Minibinder variants against the SUI1 domain of translation machinery-associated protein 22

The target was the SUI1 domain of translation machinery-associated protein 22 from Coccidioides immitis.

Target sequence: VQIKRVERNKRKHVTVIAGLEAHGLDNKKVAKELGKKFATGSSVTKNPAGGEEITVQGDVCEDVLEWLVEVH

Starting binder, 83 residues: SAAEEAENRRIVRAIRKNIGDTDDMIRDDFRKGKVSEKDFDKLLGALARVRRALKHLPLRYAGKILEMHMGAWEAYMAILQAN

In silico complex, binder last:
């Protein structure tokens, strides 16, 4: 599982999560859970290679990791 | 209950901040030519509907309002990937 912070512009960030499928997790379900947990935008997006990832609005990389360990 | 009210207040507070950030990102992408004028109008319309719901709906609707914001975010991401 890879979680990275991506700066979009001046101090605006998104957090991108990849690799959940390899652990038997459904990207759409996890995206919805994350949106509810962090009260923010969260959706499944395509990476450049054509695979799926989750793009979460905000700088929540460490918080997402903690949540994944605790819940999944 | 008190716990439900506190959670709904947290959600509404977060939406207010995050919708502003979404608005800024959309406008920046429009200035950079990454979002067409038609898509820009559509996305700002979706955000306006979220803002209207924040203004007019009771606190117990916080979860529904969050779903609206998440839908607007999903539309935004889809537009960026199409362009």
């Amino acid at each position: 599982v890879q979680i990275k912070r991506v700066e979009r512009n001046k101090r605006k960030h998104v957090t991108v999560i990849a690799g959940l499928e390899a652990h038997g997790l459904d990207n759409k379900k996890v995206a919805k859970e994350l949106g509810k947990k962090f009260a923010t935008g969260s959706s499944v997006t395509k990476n450049p290679a054509g695979g799926e990832e989750i793009t979460v609005q905000g700088d929540v990389c460490e918080d997402v990791l903690e949540w994944l360990v605790e819940v999944h | 209950s008190a716990a439900e009210e506190a959670e709904n207040r947290r959600i509404v507070r977060a939406i207010r901040k995050n919708i502003g950030d979404t608005d800024d990102m959309i406008r920046d992408d429009f200035r950079k030519g990454k979002v067409s004028e038609k898509d820009f109008d559509k996305l700002l319309g979706a955000l306006a509907r979220v803002r209207r719901a924040l203004k007019h709906l009771p606190l117990r609707y916080a979860g529904k309002i969050l779903e609206m914001h998440m839908g607007a975010w999903e539309a935004y991401m889809a537009i960026l990937q199409a362009n």

The site on the target ran from a helix (K32, G35 to K37) through a loop (A39 to G41) onto strands carrying R8, N9, K12, V14, S42 to K46 and T55 to Q57. The binder faced it with helices 1 and 3. All structures and binding outcomes here were computed predictions, and none was measured experimentally. Each round mutated the current lead, beginning with the starting binder.

Round 1. A2P+I15V+H69F came out ahead in the prediction and became the current lead. On helix 3, H69 had only grazed target T40, G41 and Q57, whereas F69 rested against T40. On helix 1, position 2 still had no lasting contact, position 15 still brushed target A39, and binder R10 gained a hydrogen bond to the backbone of target K36. The clearest local change was at 69, but no single mutation could be credited.

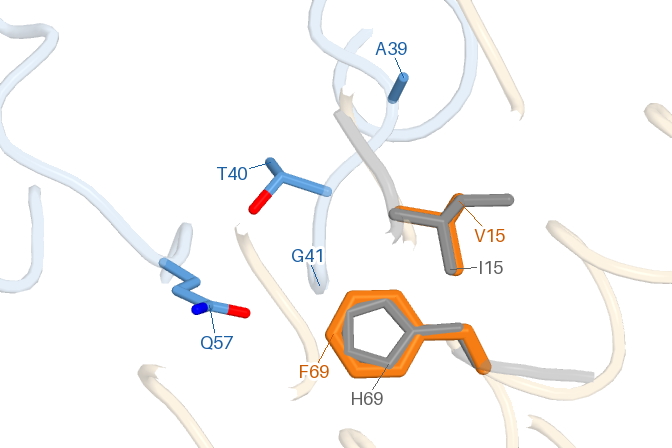
H69F and I15V near target A39, T40, G41 and Q57, with old side chains gray, new ones orange and target residues blue. These views use one predicted model apiece and draw its polar contacts as dashes; a bond that most other predictions lack is treated as absent in the text.

Round 2. T22S left predicted binding about the same and was not kept. Serine retained the hydroxyl at this helix 1 position and its hydrogen bond to target Q57, suggesting that threonine's methyl group contributed little.

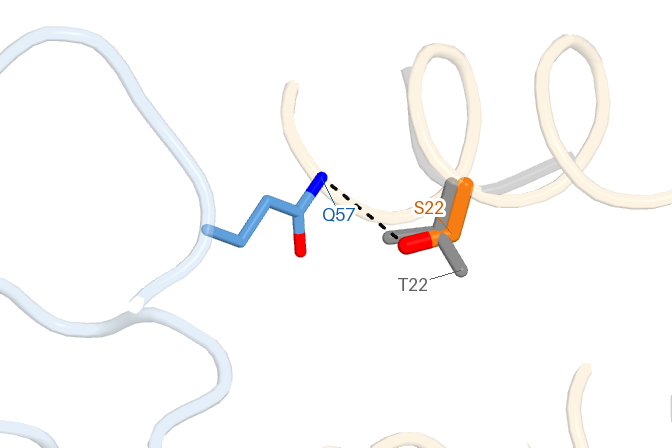
T22S beside target Q57.

Round 3. With L66Q+M77H, the modelled interaction got weaker, and the current lead stood. On helix 3, L66 had lain against target K36 and A39, while Q66 hydrogen-bonded to the G35 backbone instead. H77 kept methionine's contact with target T45, lost T55 and hydrogen-bonded to R8, which lost its salt bridge to binder D29. The new polar bonds may have been poor compensation for nonpolar packing, though either mutation could have been responsible.

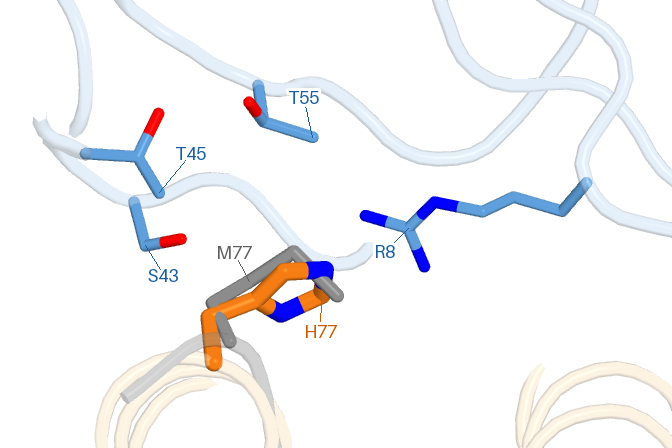
M77H among target R8, S43, T45 and T55.

Round 4. Q81D made predicted binding stronger and was carried forward. Near the end of helix 3, both residues sat against target T45 and K46 and hydrogen-bonded to the K46 backbone. Elsewhere, binder M70 gained contact with target K32. The local contacts did not explain the gain, although a negative charge near a lysine was plausibly favorable.

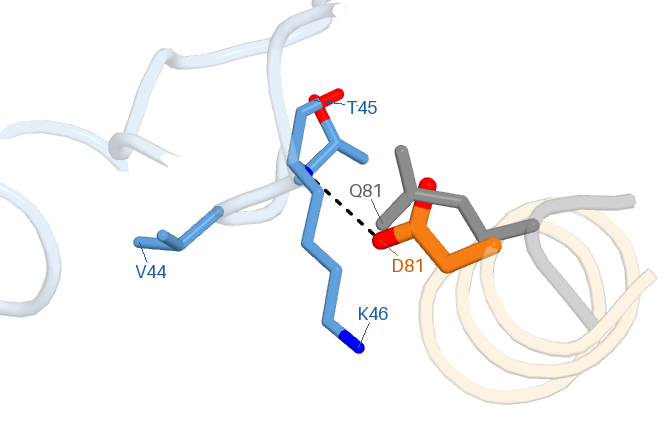
Q81D alongside target V44, T45 and K46.

Round 5. N18R+D24I came out about level in the prediction, and neither helix 1 mutation was retained. R18 kept the hydrogen bonds to target T40 and Q57 but lost the one to the A39 backbone. I24 still leaned on target K12, without aspartate's salt bridge. Binder W73 also lost its hydrogen bond to the target T55 backbone. These polar links seemed dispensable here, unless arginine's added packing against T40 offset their loss.

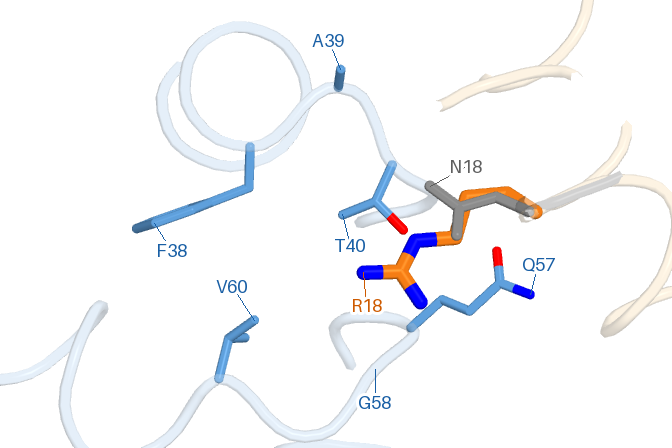
N18R with target A39, T40, Q57 and their neighbors.

Round 6. D28T+W73N+M77T fell far behind in the prediction and was discarded. From helix 3, W73 had covered target V14, G41, S42 and Q57 and hydrogen-bonded to the T55 backbone, while N73 kept only G41. T77 lost target T55, held T45 and hydrogen-bonded to S43. On helix 1, T28 gave up aspartate's hydrogen bond to target N9. Removing the broad indole ring was a likely cost, though this round did not isolate it.

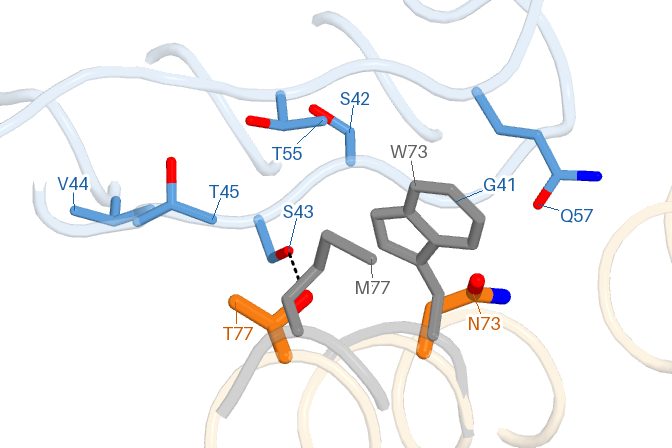
W73N and M77T facing target G41 to T45, T55 and Q57.

Round 7. After R10Y+L80Q, the modelled interaction was essentially unchanged, so the current lead stayed. On helix 1, R10 had hydrogen-bonded to the backbone of target K37, whereas Y10 merely skimmed F38 and A39. Position 80, on helix 3, remained at the fringe of target R8. The arginine's hydrogen bond appeared to add little.

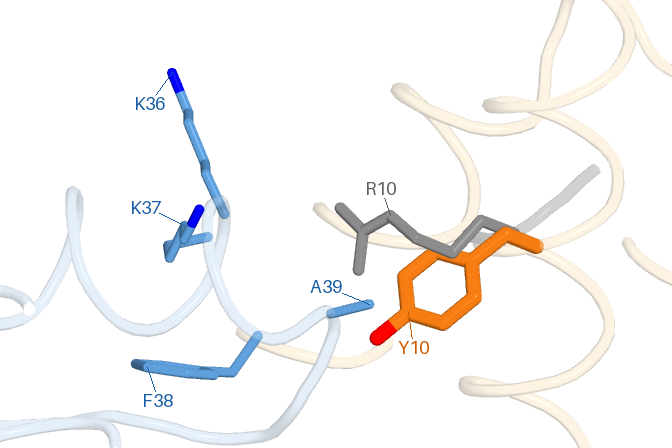
R10Y near target K36 to A39.

Round 8. Predicted binding was weaker with T22H+L80Q, and both were dropped. H22 lost threonine's hydrogen bond to target Q57, and binder N18 and M25 lost their packing against that residue, while Q80 gained a hydrogen bond to target R8. Since L80Q had been tolerated in round 7, the likelier cause was the bulkier histidine disturbing the fit around Q57.

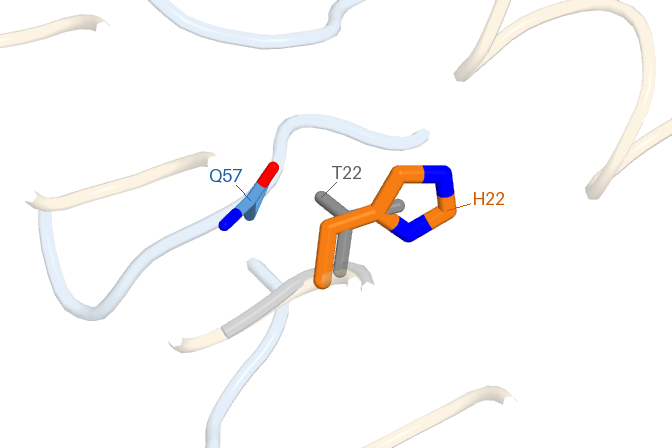
T22H beside target Q57.

Round 9. F69L came out behind in the prediction, so phenylalanine stayed. Its ring had rested on target T40, whereas leucine made only glancing contact with the A39 to G41 loop. Target Q57 also lost hydrogen bonds with binder T22 and the N18 backbone, along with packing from M25. A flat ring at 69 probably suited this spot better than a branched chain and helped keep the neighboring contacts aligned.

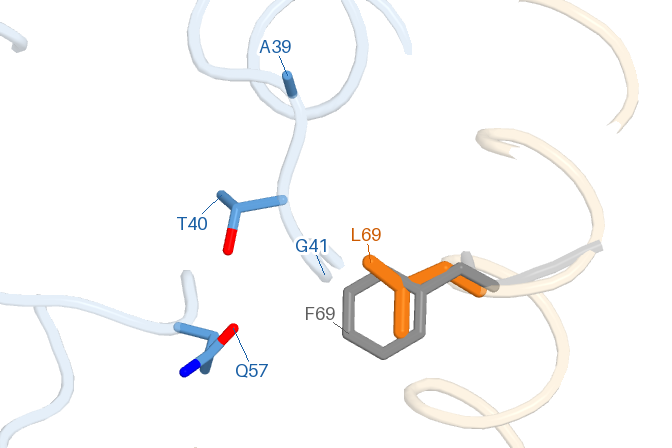
F69L with target A39, T40, G41 and Q57.

Round 10. T22A made no appreciable difference to predicted binding and was not adopted. Alanine could not maintain the hydrogen bond to target Q57, but binder F69 now lay against Q57, and binder E67 formed a salt bridge with target K36. Taken with the serine and histidine variants, this suggested that small size mattered more at 22 than the hydroxyl.

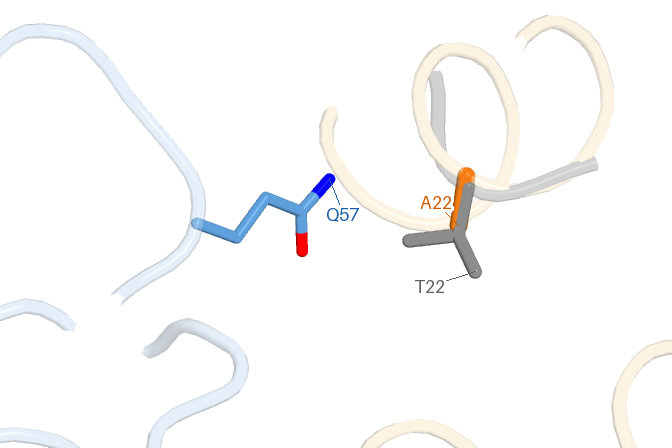
T22A next to target Q57.

Round 11. W73L made the modelled interaction far weaker and was rejected. Tryptophan had spanned target V14, G41, S42 and Q57 and hydrogen-bonded to the T55 backbone. With leucine, the binder could not be placed reliably, so no new contacts could be read. Glycine leaves backbone exposed for a broad ring to lie on, and leucine presumably could not cover that surface. This single mutation also supported the suspicion about W73N in round 6.

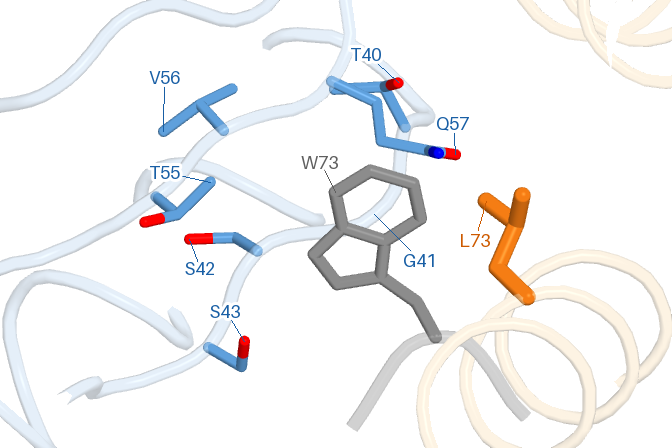
W73L with target T40 to S43 and T55 to Q57.

Round 12. V15R+D81Y gave much weaker predicted binding, leaving the current lead in place. R15, like valine, only brushed target A39. Y81 kept target T45 and hydrogen-bonded to R8, but lost both the packing and the backbone hydrogen bond at K46. Target R8 also lost its bond to binder Y76 and sat near the like charge of binder K34. Leaving K46 may have been costly, although harm from the arginine could not be excluded.

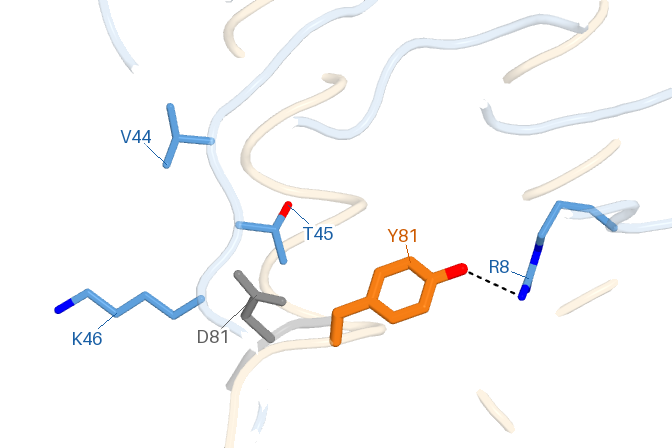
D81Y among target R8, V44, T45 and K46.

Round 13. T22A+Y76H+D81Q roughly tied with the current lead in the prediction and did not replace it. A22 again lost the hydrogen bond to target Q57, and H76, on helix 3, lost tyrosine's bond to target R8. Q81 preserved the contacts with target T45 and K46. Undoing round 4 might have been expected to cost something, and the contacts did not show why this combination escaped.

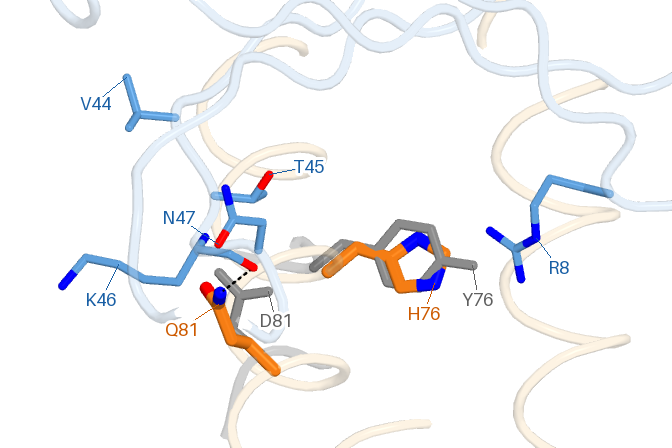
D81Q and Y76H with target R8 and V44 to N47.

Round 14. I19T+F69H came out slightly ahead in the prediction and became the current lead. Position 19, on helix 1, had no persistent contact with the target before or after. The restored H69 lay against target T40, as phenylalanine had, and added a hydrogen bond to Q57 that it had lacked in the starting binder. A ring with polar nitrogens may have suited this polar patch, but the small gain could not be separated from an indirect effect of T19.

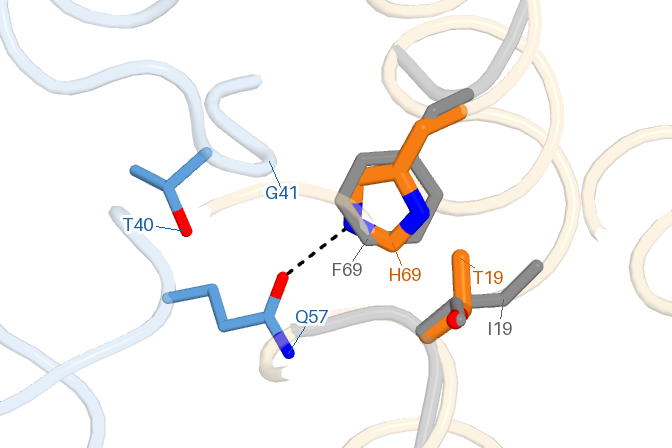
F69H and I19T, shown with target T40, G41 and Q57.

Round 15. With A14L+T22S+M70W, the modelled interaction got much weaker, and none was kept. On helix 1, A14 had grazed target A39 and T22 had hydrogen-bonded to Q57. On helix 3, M70 had fitted against target K32 and G35. The variant had no trustworthy bound arrangement. Because T22S alone had been neutral, added bulk at binder position 14, 70 or both was the probable cause.

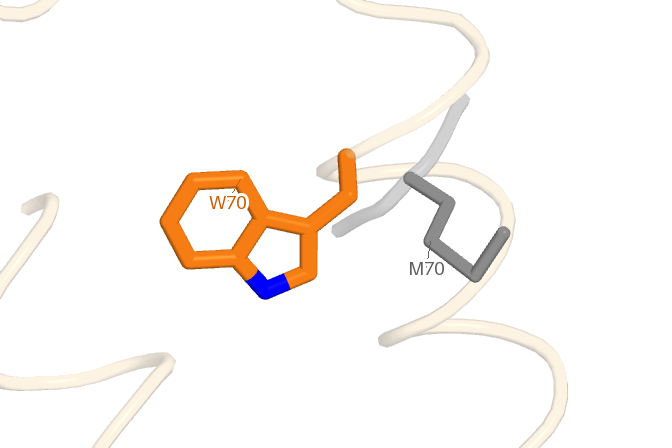
M70W, with the old binder laid onto the new pose and no target residue close enough to draw.

Round 16. N18S+T22L+M77L landed far behind in the prediction and was set aside. S18 held on to target A39 but lost asparagine's links to T40 and Q57, and L22 no longer engaged the target. L77 met target G41 in place of T45 and T55. The whole binder shifted, and its D21, D24 and M25 lost their packing against target K12. With both helices altered, the damage could not be assigned to one mutation.

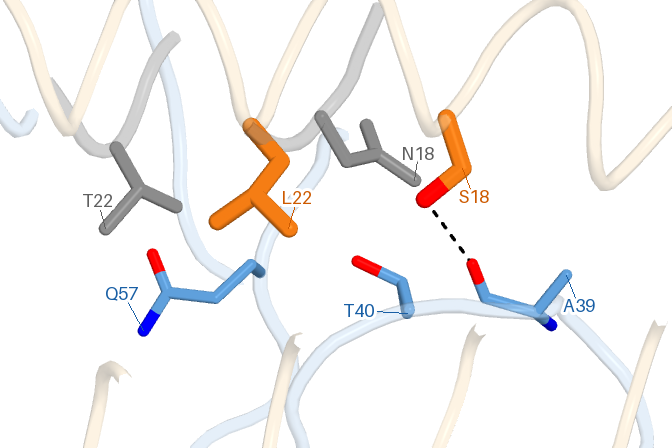
N18S and T22L with target A39, T40 and Q57.

Round 17. Predicted binding was far weaker for D21Q+H69L+M70D, and the current lead was retained. On helix 1, Q21 exchanged contact with target K12 for a hydrogen bond to Q57, and binder D24 lost its salt bridge to K12. L69 lost histidine's hold on target T40 and Q57, echoing round 9. D70 left target K32 and G35 and hydrogen-bonded to the S42 backbone. Losing the ring probably contributed, and replacing flexible methionine with a short, charged side chain may have compounded it.

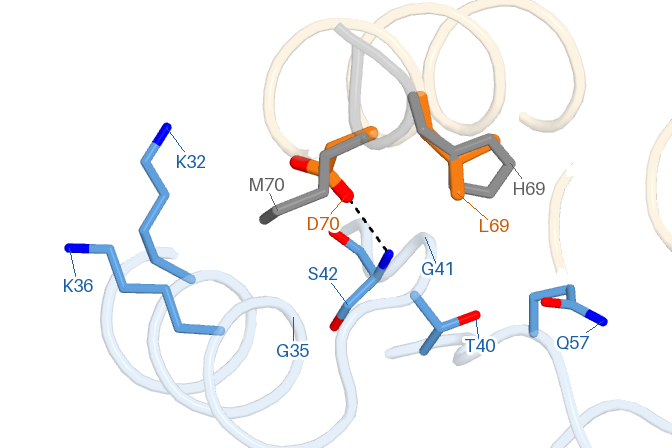
M70D and H69L with target K32, G35, K36, T40 to S42 and Q57.

Round 18. D21W weakened the modelled interaction and was not kept. Tryptophan lay against target K12, as aspartate had. Binder A14 and D28 gained packing against target A39 and N9 respectively, while binder Y76 lost its hydrogen bond to target R8. These contacts did not clearly explain the result, but removing a negative charge beside a lysine was a plausible cost.

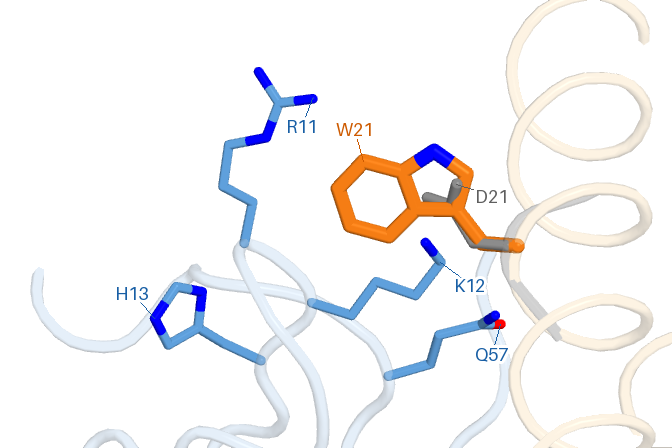
D21W near target R11, K12, H13 and Q57.

The best design was the current lead from round 14, which came out far ahead of the start in the prediction and had a confidently modelled interface. It carried A2P+I15V+I19T+Q81D, with position 69 back at histidine.

Final sequence: SPAEEAENRRIVRAVRKNTGDTDDMIRDDFRKGKVSEKDFDKLLGALARVRRALKHLPLRYAGKILEMHMGAWEAYMAILDAN

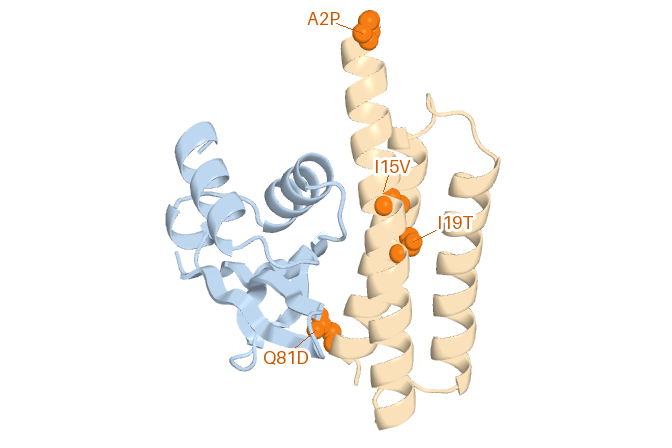
The final complex, with the target pale blue, the binder pale orange and side chains that differ from the start as orange spheres.

On binder helix 3, the predictions most clearly favored tryptophan at 73, spread over target V14, G41, S42 and Q57. They also favored a ring at 69, histidine or phenylalanine, against target T40, and aspartate at 81 beside target T45 and K46, although glutamine matched it in one combination. L66, M70 and M77 supplied nonpolar packing, and every variant that changed them fell behind, though always with other mutations present.

On binder helix 1, the predictions favored a small residue at 22, a side chain at 18 able to reach target T40 and Q57 (asparagine or arginine), and aspartate at 21 beside target K12. The polar contacts of binder positions 10, 24 and 76 appeared more negotiable. The predictions argued directly against leucine at 69 or 73 and tryptophan at 21. Less certainly, because the evidence came from combined mutations, they disfavored added bulk at binder positions 14, 15, 22, 70 and 81, and trading the nonpolar packing of helix 3 for new hydrogen bonds.